# Editing an antibody Fv against a cyclic nucleotide-binding domain-containing protein

The target was a cyclic nucleotide-binding domain-containing protein from Nitrospinota bacterium.

Target sequence: MRSIRVKKGDVVFAEGSISDAFYIILDGHFEISKLDSLGNKRLIGTLRPNEFFGEMGLITGESRTATVKALSHGELLIFSHDEFNDLLNKKPKFLRPILRVMAKRLSDSLPQAK

Starting Fv, numbered sequentially along each chain: VH: EVKLEESGGGLVQPGGSMKLSCAASGFTFKDNYMDWVRQSPEKGLEWVAEISVSEKNYAIHYAESVKGRFTVSRDDSKSSVYLQMNSLRAEDTGIYYCSGDGDKYWGQGTLVTVSA VL: QVVLTQSPGIMSASPGEKVTITCSASSSVGFMYWFQQKPGTSPKLWIYSTSNLASGVPARFRGSGSGTSYSLTISRMEAEDAATYYCQQHTRSSYTFGGGTKLEIK

Co-folded model of the target and the binder:
Amino acid sequence: MRSIRVKKGDVVFAEGSISDAFYIILDGHFEISKLDSLGNKRLIGTLRPNEFFGEMGLITGESRTATVKALSHGELLIFSHDEFNDLLNKKPKFLRPILRVMAKRLSDSLPQAK
Amino acid sequence: EVKLEESGGGLVQPGGSMKLSCAASGFTFKDNYMDWVRQSPEKGLEWVAEISVSEKNYAIHYAESVKGRFTVSRDDSKSSVYLQMNSLRAEDTGIYYCSGDGDKYWGQGTLVTVSA
Amino acid sequence: QVVLTQSPGIMSASPGEKVTITCSASSSVGFMYWFQQKPGTSPKLWIYSTSNLASGVPARFRGSGSGTSYSLTISRMEAEDAATYYCQQHTRSSYTFGGGTKLEIK
Repeated sequence: MRSIRVKKGDVVFAEGSISDAFYIILDGHFEISKLDSLGNKRLIGTLRPNEFFGEMGLITGESRTATVKALSHGELLIFSHDEFNDLLNKKPKFLRPILRVMAKRLSDSLPQAK
Repeated sequence: EVKLEESGGGLVQPGGSMKLSCAASGFTFKDNYMDWVRQSPEKGLEWVAEISVSEKNYAIHYAESVKGRFTVSRDDSKSSVYLQMNSLRAEDTGIYYCSGDGDKYWGQGTLVTVSA
Repeated sequence: QVVLTQSPGIMSASPGEKVTITCSASSSVGFMYWFQQKPGTSPKLWIYSTSNLASGVPARFRGSGSGTSYSLTISRMEAEDAATYYCQQHTRSSYTFGGGTKLEIK
């Protein structure tokens, strides 16, 4: 793994691009967005330090489902696909935080019965 | 119109000191990280330093080649960034640019020559 | 630190020709940035975050790559594209530039 610095306005990855890395935010603010059916930008949310993104495509094998863009200068830890798998295999105590976030994101996307 | 203007370059002997200034206008200076980048025929483009904004307590990063010898600072009230260069060496010779707003804006550069 | 090696160092292209300039990193990097510089002027940000064109950059330019291998491509060379192009990477420790590729028009 390695860290990189980003400048305000940098696009970390675009919707539809290849899922090849997992990211942890060390510093800065990031936005998540998608294009709607008319091609207009729709803001999904923002991410802050100690949050992470890019895990879904590494797990599902699908391309990026959203665009992630830096709203400020910041710093990211980058894990390749292999490094992400090594992290999960060698440091199992990190699995629970990742699963919690994924479960939270899945729960937020499901229709509620009540 | 955005404008960045470097000044303070000139001839200096090895071991000497020099202070560069960069005056900015045409954008919200206080909200923008500022960088120093230098260029020489022998080494090409070389990043020197970055200074952040007040919300980040003006955190600074230096290239390893200048760490301990160069100090960057800024004065938001004057829309200016500075580079204090000490213990200068021949390899510090080059054109020094300031840049801002995610490297969208660059000055014209000021020449620093370190020669005996 | 990461060393960036650009290839070729100098090249010529005729108008309308496809041009590809490469940038190899000594270790894997996350993004590549490209700058254009003409003689007597300061560098200009040209491509950021590997594949995004800076404001005012013609659509004939494209950036691509990942890991250790990145490229800048011009689909059809024009006279105004003659310049030196530099790649740059952003790691924790520093920003590093490549040595440059001088592109000339035939």

All structures and binding outcomes here came from computer predictions rather than measurements.

## Heavy-chain Glu50 to Lys and Asp103 to Gly, light-chain Ser28 to Leu

With lysine in place of heavy-chain Glu50, glycine in place of heavy-chain Asp103 and leucine in place of light-chain Ser28, predicted binding was far weaker than for the starting design, the initial reference.

Glu50 had formed a salt bridge with target Arg5, Asp103 another with target Lys7, and Ser28 had hydrogen-bonded to target Arg2. The mutant could not be placed reliably. Stripping partners from these basic residues probably hurt, though no single edit could be blamed.

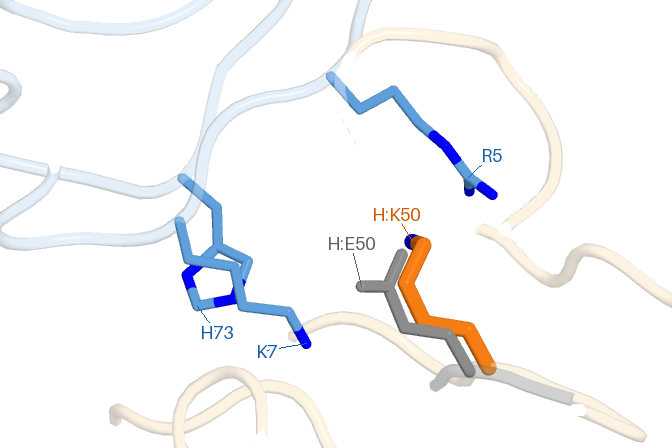
Lysine (orange) in place of heavy-chain Glu50 (gray), overlaid on the reference pose, with target Arg5, Lys7 and His73 (blue). Each close-up shows one of several predicted models, with close polar atoms joined by dashes; a bond that most other predictions lack is treated as absent in the text.

## Heavy-chain Asp103 to Glu

Glutamate in place of heavy-chain Asp103 was predicted to be deleterious. The CDR-H3 aspartate had rested against target Lys7 in a salt bridge. Glutamate kept the charge, so its extra length may have been the problem, but the mutant's pose was too uncertain to tell.

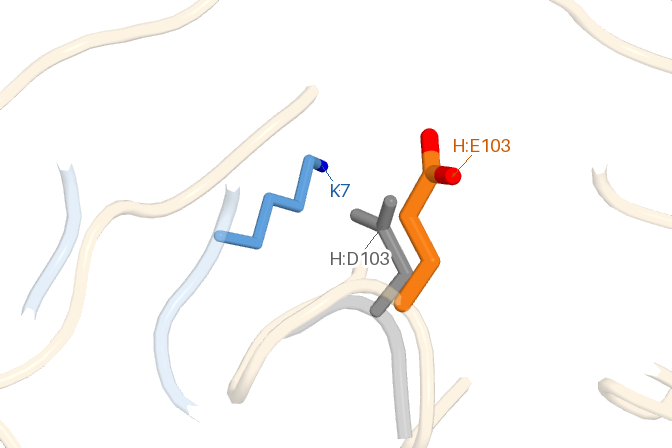
Glutamate in place of heavy-chain Asp103, with target Lys7.

## Light-chain Asn52 to Gln

With glutamine in place of light-chain Asn52, the modelled interaction got stronger, and this mutant became the reference. Both amides lay against target Val11 from CDR-L2. Elsewhere, target Lys7 lost its salt bridge to heavy-chain Asp35 and its packing with heavy-chain Asp103. The longer side chain may have fitted Val11 better, but the contacts did not clearly explain the gain.

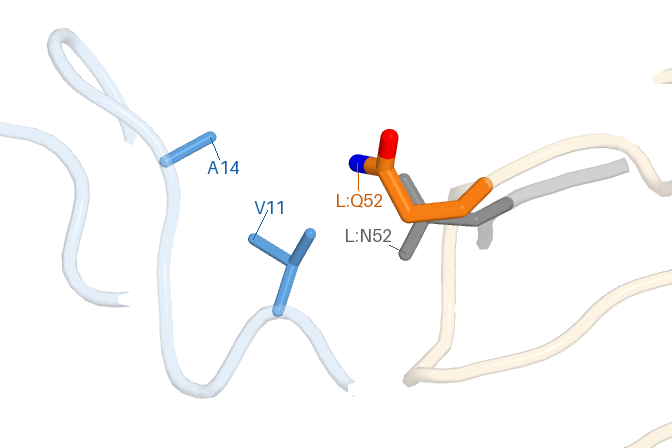
Glutamine in place of light-chain Asn52, with target Val11 and Ala14.

## Light-chain Tyr48 to Val

Valine in place of light-chain Tyr48 was computed to be unfavorable. The framework tyrosine had only grazed target Gly9 and Asp10. Valine packed against Asp10, but neighboring light-chain Ser49 lost its hydrogen bond to that residue and its packing on target Val11. Disturbing the neighbor plausibly outweighed the new contact.

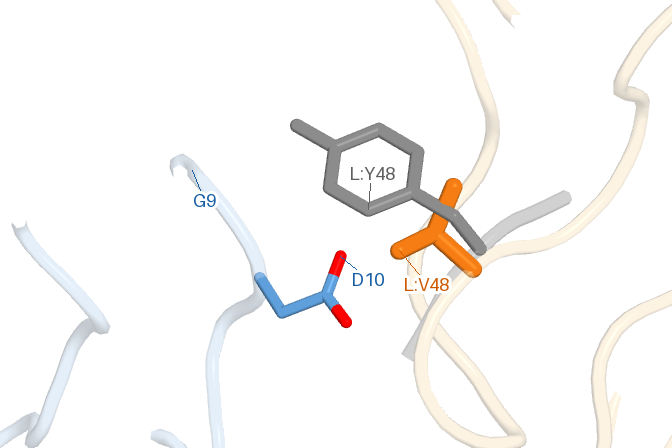
Valine in place of light-chain Tyr48, with target Gly9 and Asp10.

## Light-chain Ser28 to Gly, Ser49 to Thr and Tyr95 to Arg

This light-chain mutant carried glycine in place of Ser28, threonine in place of Ser49 and arginine in place of Tyr95. Computed binding went down.

Gly28 lost the backbone hydrogen bond to target Arg2. Thr49 still bonded to the backbone of target Val11 but traded the hydrogen bond with target Asp10 for packing. Where Tyr95 had leaned on target Arg5, arginine brought positive charge near target Lys7. Both lost bonds and repulsion may have contributed.

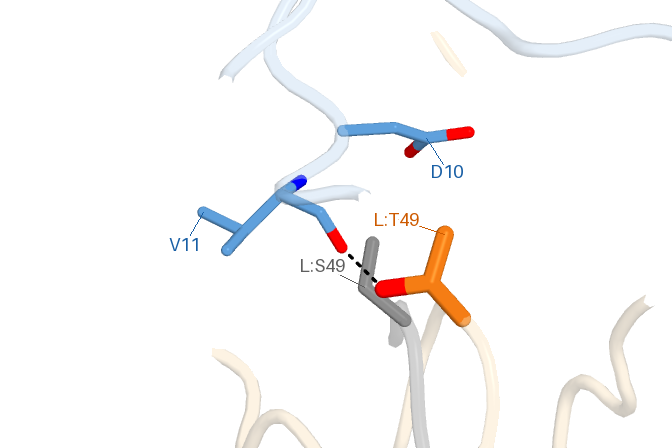
Threonine in place of light-chain Ser49, with target Asp10 and Val11.

## Light-chain Ser93 to Leu

Leucine in place of light-chain Ser93 was predicted to be beneficial, and it joined Gln52 in the reference. Serine had scarcely reached target Arg5 from CDR-L3, whereas leucine packed against it.

The backbone hydrogen bond with Arg5 passed from light-chain His90 to Thr91, His90 bonded to target Asp10, and heavy-chain Asp103 regained its packing on target Lys7. Light-chain Ser28 lost its bond to target Arg2. The gain may have owed as much to this rearrangement as to leucine's own contact.

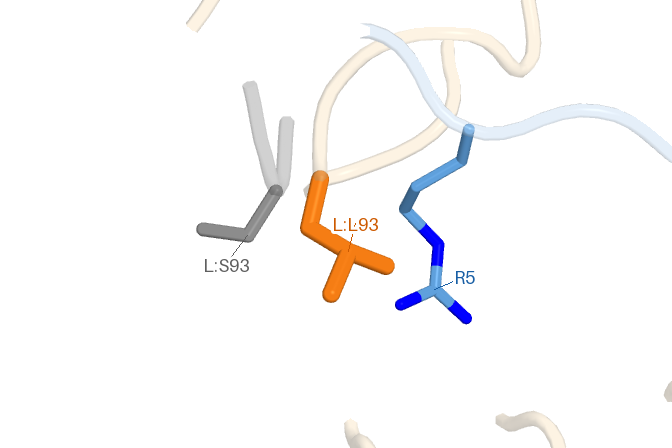
Leucine in place of light-chain Ser93, with target Arg5.

## Light-chain Phe31 to Lys

Lysine in place of light-chain Phe31 made predicted binding much weaker. The CDR-L1 ring had covered a hydrophobic patch of target Ile4, Val6 and Val12. Lysine held only Val12, adding a hydrogen bond to its backbone, while light-chain His90 lost its bond to target Asp10. A flexible, charged side chain was apparently poor cover for this patch.

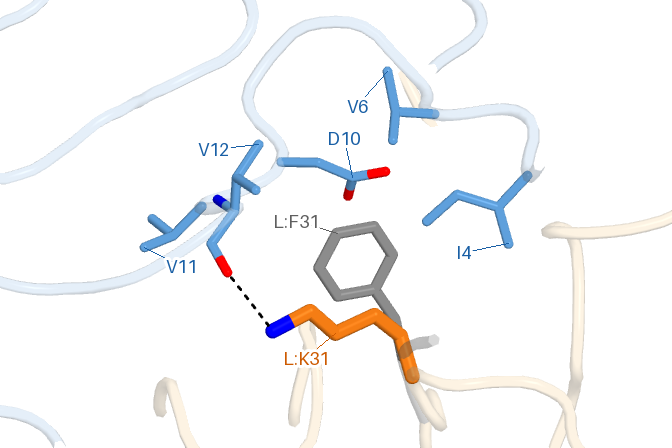
Lysine in place of light-chain Phe31, with target Ile4, Val6, Asp10, Val11 and Val12.

## Heavy-chain Tyr33 to Arg

With arginine in place of heavy-chain Tyr33, computed binding went down sharply. Like the CDR-H1 tyrosine, arginine lay against target His73, but its charge sat close to target Arg5. The pose shifted, possibly through repulsion, and contacts with target Lys7, Asp10 and Val11 were lost.

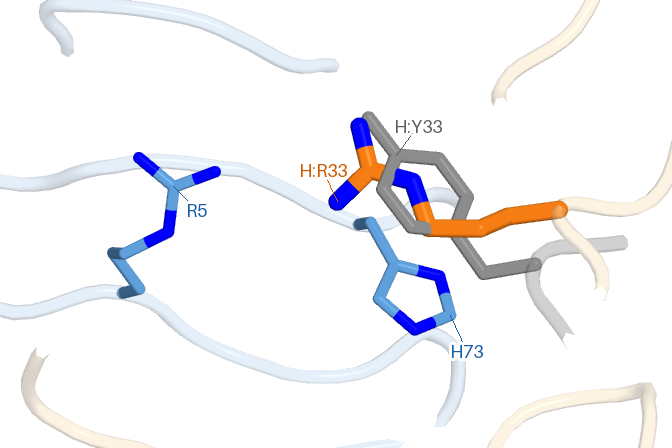
Arginine in place of heavy-chain Tyr33, with target Arg5 and His73.

## Light-chain Ser49 to Leu, Leu93 to Asp and Tyr95 to His

The light chain next took leucine in place of Ser49, aspartate in place of Leu93 and histidine in place of Tyr95. The modelled interaction got far weaker.

Ser49 had hydrogen-bonded to target Asp10 and the Val11 backbone, while Leu93 packed on target Arg5 and Tyr95 hydrogen-bonded to it. Losing the serine hydroxyl may have mattered, but with combined edits and no dependable pose, the cause stayed open.

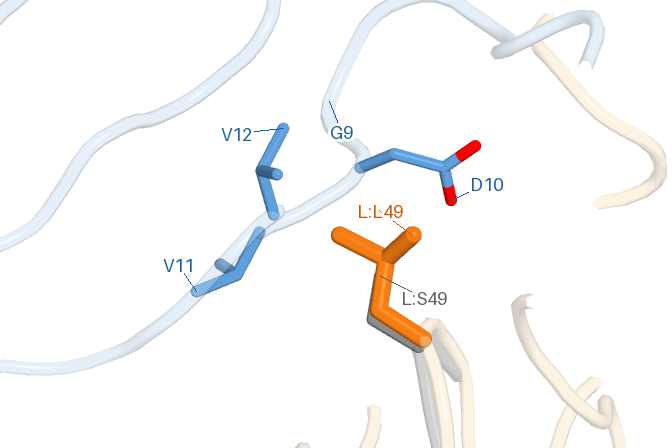
Leucine in place of light-chain Ser49, overlaid on the reference pose, with target Gly9, Asp10, Val11 and Val12.

## Light-chain Thr91 to Pro

Proline in place of light-chain Thr91 was computed to be highly unfavorable. Threonine had packed against target Ile4 and made a backbone-to-backbone hydrogen bond with target Arg5. Proline, which lacks an amide hydrogen and constrains the backbone, merely brushed Arg5. New contacts from light-chain Gln88 and Tyr95 to target Lys7 apparently could not make up for the broken pairing and other losses.

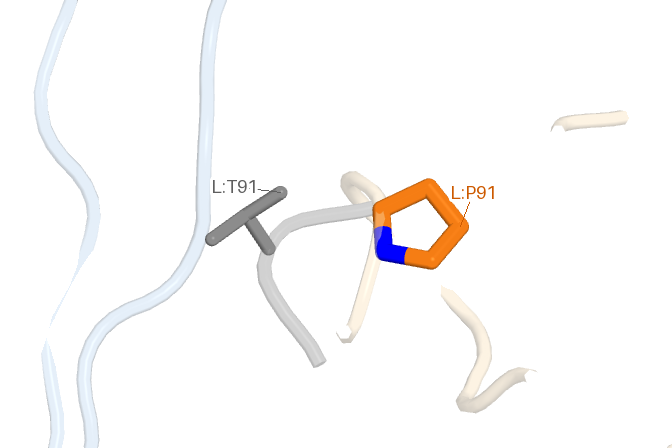
Proline in place of light-chain Thr91, with the reference binder overlaid on the mutant's pose.

## Heavy-chain Gly102 to Ser, light-chain His90 to Phe and Ser94 to Pro

With serine in place of heavy-chain Gly102, phenylalanine in place of light-chain His90 and proline in place of light-chain Ser94, computed binding went up. All three edits entered the reference.

Where glycine had hardly touched the target, Ser102 packed on target Lys7 and hydrogen-bonded to the Lys8 backbone. Phe90 gave up histidine's bond to target Asp10 but extended its packing beyond Lys7 to target Arg5, Val6 and His73. Position 94 made no lasting contact before or after.

Heavy-chain Asn32 also bonded to target Lys8, and light-chain Tyr33 and Gln88 engaged Lys7, although heavy-chain Asp103 stopped packing there. A closer fit around this target segment seemed a likely reason, but no edit was tested alone.

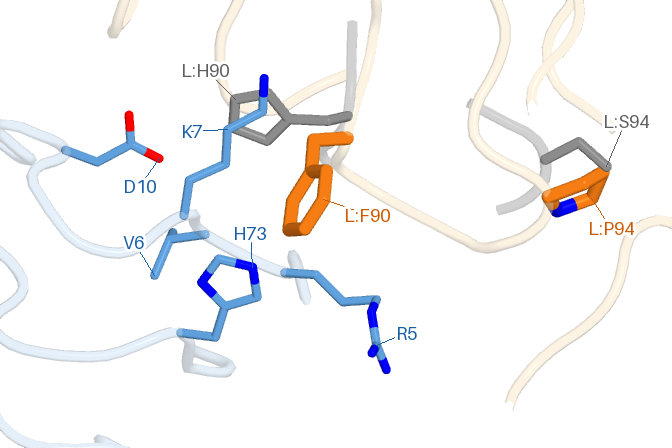
Phenylalanine and proline in place of light-chain His90 and Ser94, with target Arg5, Val6, Lys7, Asp10 and His73.

## Light-chain Tyr33 to Arg

Arginine in place of light-chain Tyr33 was predicted to be strongly deleterious. The CDR-L1 tyrosine had packed against target Lys7 and Asp10, hydrogen-bonding to the latter. Arginine formed a salt bridge with Asp10 but put like charge beside Lys7, which lost its bond to light-chain Gln88. Contacts with target Lys8 and His73 also disappeared. A neutral, polar ring seemed better suited to these adjacent opposite charges.

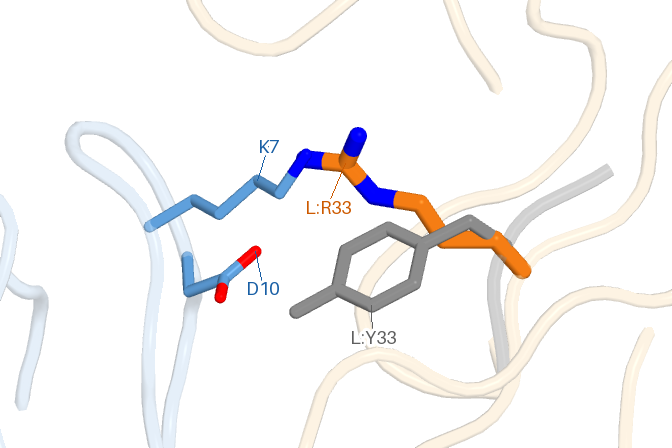
Arginine in place of light-chain Tyr33, with target Lys7 and Asp10.

## Heavy-chain Ser102 to Val, light-chain Phe31 to Leu and Phe90 to Trp

This mutant combined valine in place of heavy-chain Ser102, leucine in place of light-chain Phe31 and tryptophan in place of light-chain Phe90. Predicted binding was weaker.

Valine touched target Lys8 without serine's hydrogen bond to its backbone. Leucine left the hydrophobic patch for target Asp10, and tryptophan kept only target Lys7 from phenylalanine's broad footprint. Heavy-chain Asp103 also lost its salt bridge. Together, the changes suggested that hydrophobicity without the right shape was insufficient.

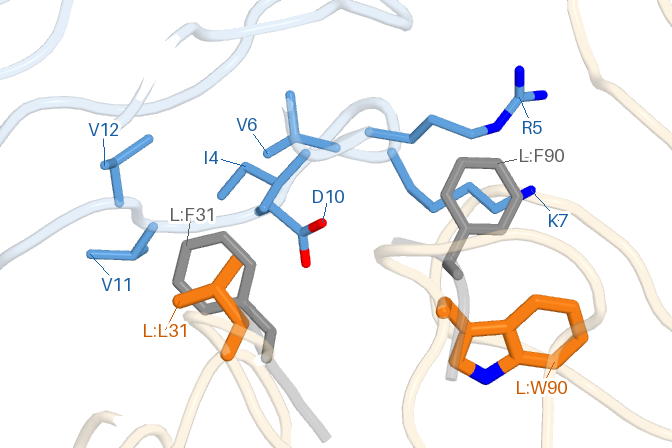
Leucine and tryptophan in place of light-chain Phe31 and Phe90, with target Ile4, Arg5, Val6, Lys7, Asp10, Val11 and Val12.

## Light-chain Leu93 to Glu

Glutamate in place of light-chain Leu93 was predicted to be neutral, so leucine stayed. The packing against target Arg5 vanished, and glutamate found no stable partner despite its complementary charge. Leucine's direct contact therefore looked dispensable in this reference.

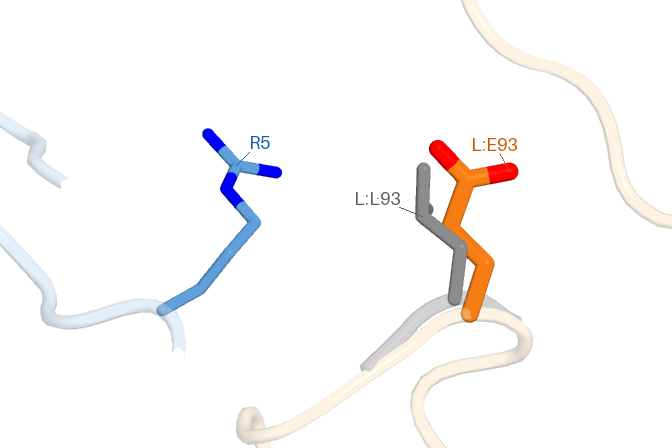
Glutamate in place of light-chain Leu93, with target Arg5.

## Light-chain Arg92 to Lys

Lysine in place of light-chain Arg92 left computed binding about the same and was not kept. By now this CDR-L3 arginine only skimmed target Ser3 and Arg5, and lysine made no persistent contact, so there was probably little to lose.

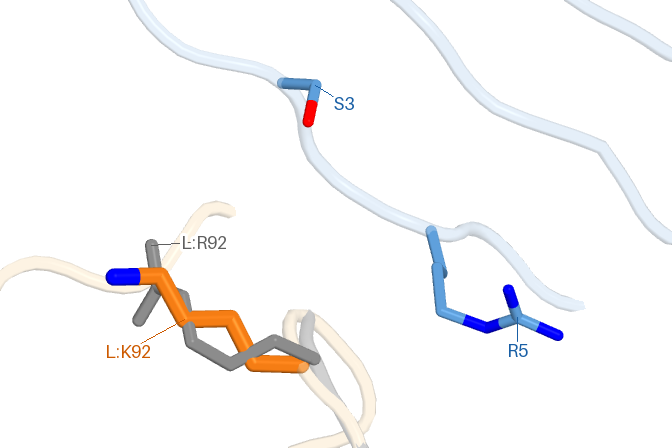
Lysine in place of light-chain Arg92, with target Ser3 and Arg5.

## Light-chain Thr91 to Tyr

With tyrosine in place of light-chain Thr91, the modelled interaction got much weaker. Tyrosine preserved both the packing on target Ile4 and the backbone bond with target Arg5. Only the bond from heavy-chain Asn32 to target Lys8 was lost, so the contacts did not explain so large a drop.

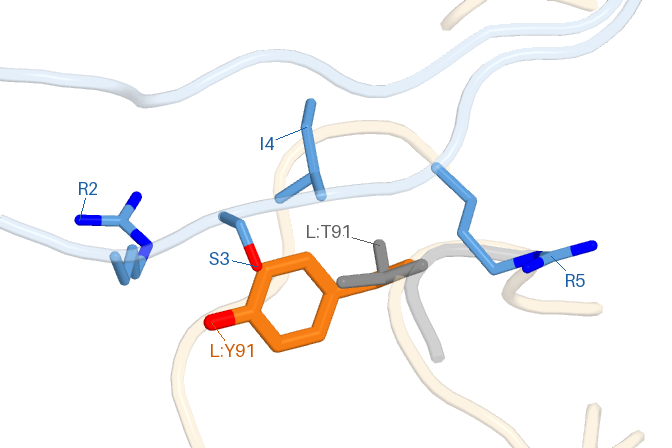
Tyrosine in place of light-chain Thr91, with target Arg2, Ser3, Ile4 and Arg5.

## Heavy-chain Tyr33 to His

Histidine in place of heavy-chain Tyr33 left predicted binding essentially unchanged, and the reference stood. Either ring rested on target His73. Heavy-chain Lys56 gained a hydrogen bond to the His73 backbone, while heavy-chain Asn32 lost its bond to target Lys8. Being mostly uncharged, histidine presumably avoided the repulsion that arginine had met here.

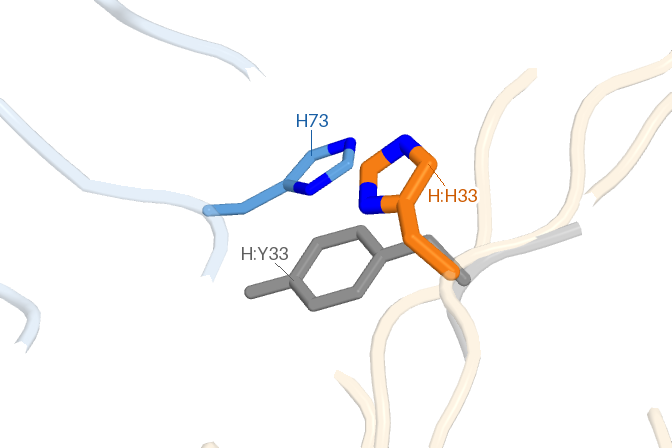
Histidine in place of heavy-chain Tyr33, with target His73.

## Heavy-chain Ser102 to Tyr, light-chain Gly30 to Tyr and Tyr95 to Asp

Tyrosine in place of heavy-chain Ser102, tyrosine in place of light-chain Gly30 and aspartate in place of light-chain Tyr95 were together computed to be unfavorable.

Whereas Gly30 had just grazed target Ile4, Tyr30 packed on target Ile4, Val12, Tyr23 and Ile78 and added hydrogen bonds. Asp95 turned a hydrogen bond with target Arg5 into a salt bridge. Tyr102 contacted target Lys7 and His73 but dropped the bond to the Lys8 backbone.

Meanwhile, heavy-chain Asn32 let go of target Lys8, light-chain Phe31 lost Ile4, and light-chain Ser49 stopped packing on target Val11. The new contacts may have displaced more useful ones.

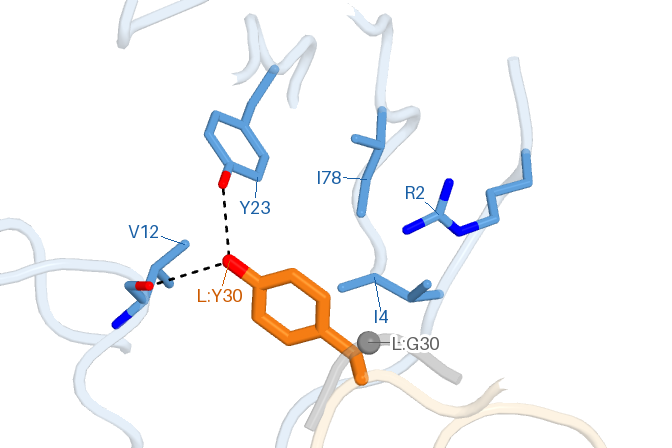
Tyrosine in place of light-chain Gly30, with target Arg2, Ile4, Val12, Tyr23 and Ile78.

## The final design

The best design carried heavy-chain Ser102 and light-chain Gln52, Phe90, Leu93 and Pro94. Its predicted binding was far stronger than the starting design's, with a confidently modelled interface.

Final sequence: VH: EVKLEESGGGLVQPGGSMKLSCAASGFTFKDNYMDWVRQSPEKGLEWVAEISVSEKNYAIHYAESVKGRFTVSRDDSKSSVYLQMNSLRAEDTGIYYCSGDSDKYWGQGTLVTVSA VL: QVVLTQSPGIMSASPGEKVTITCSASSSVGFMYWFQQKPGTSPKLWIYSTSQLASGVPARFRGSGSGTSYSLTISRMEAEDAATYYCQQFTRLPYTFGGGTKLEIK

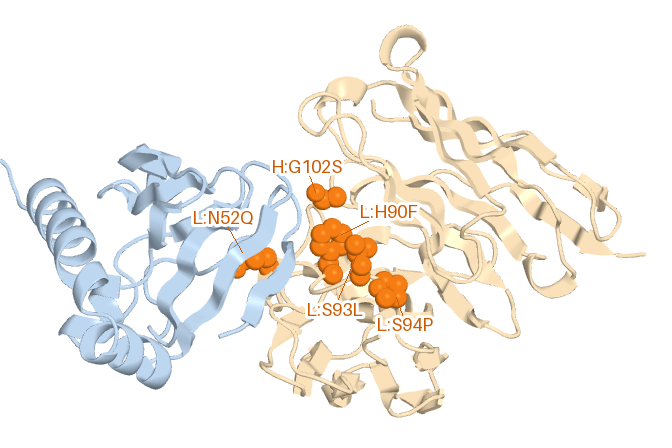
The final complex, with the target pale blue, the binder pale orange and side chains changed from the start as orange spheres.

## What the predictions favored

The predictions favored a binder that gripped the target from Ile4 to Val12 and reached His73, with rings doing much of the packing. Light-chain Phe31 covered the hydrophobic patch, light-chain Tyr33 spanned target Lys7 and Asp10, and either tyrosine or histidine at heavy-chain 33 met target His73. Light-chain Phe90 lay along target Arg5 to Lys7, though its contribution was never isolated.

The target's basic residues were paired with acids and polar groups: Arg5 with heavy-chain Glu50 and light-chain Tyr95, Lys7 with heavy-chain Asp103 (preferred over glutamate), and Lys8 with heavy-chain Asn32 and Ser102. On the light chain, the favored design kept Thr91 paired with the target backbone, Tyr48 beside a small, hydrogen-bonding Ser49, and Gln52 on target Val11. Light-chain 92 and 93 tolerated lysine and glutamate, respectively.

The predictions argued most clearly against positive side chains at light-chain 31 or either chain's position 33, and against proline or tyrosine at light-chain 91. They also disfavored several mutants that gained a salt bridge or extra packing while unsettling established contacts.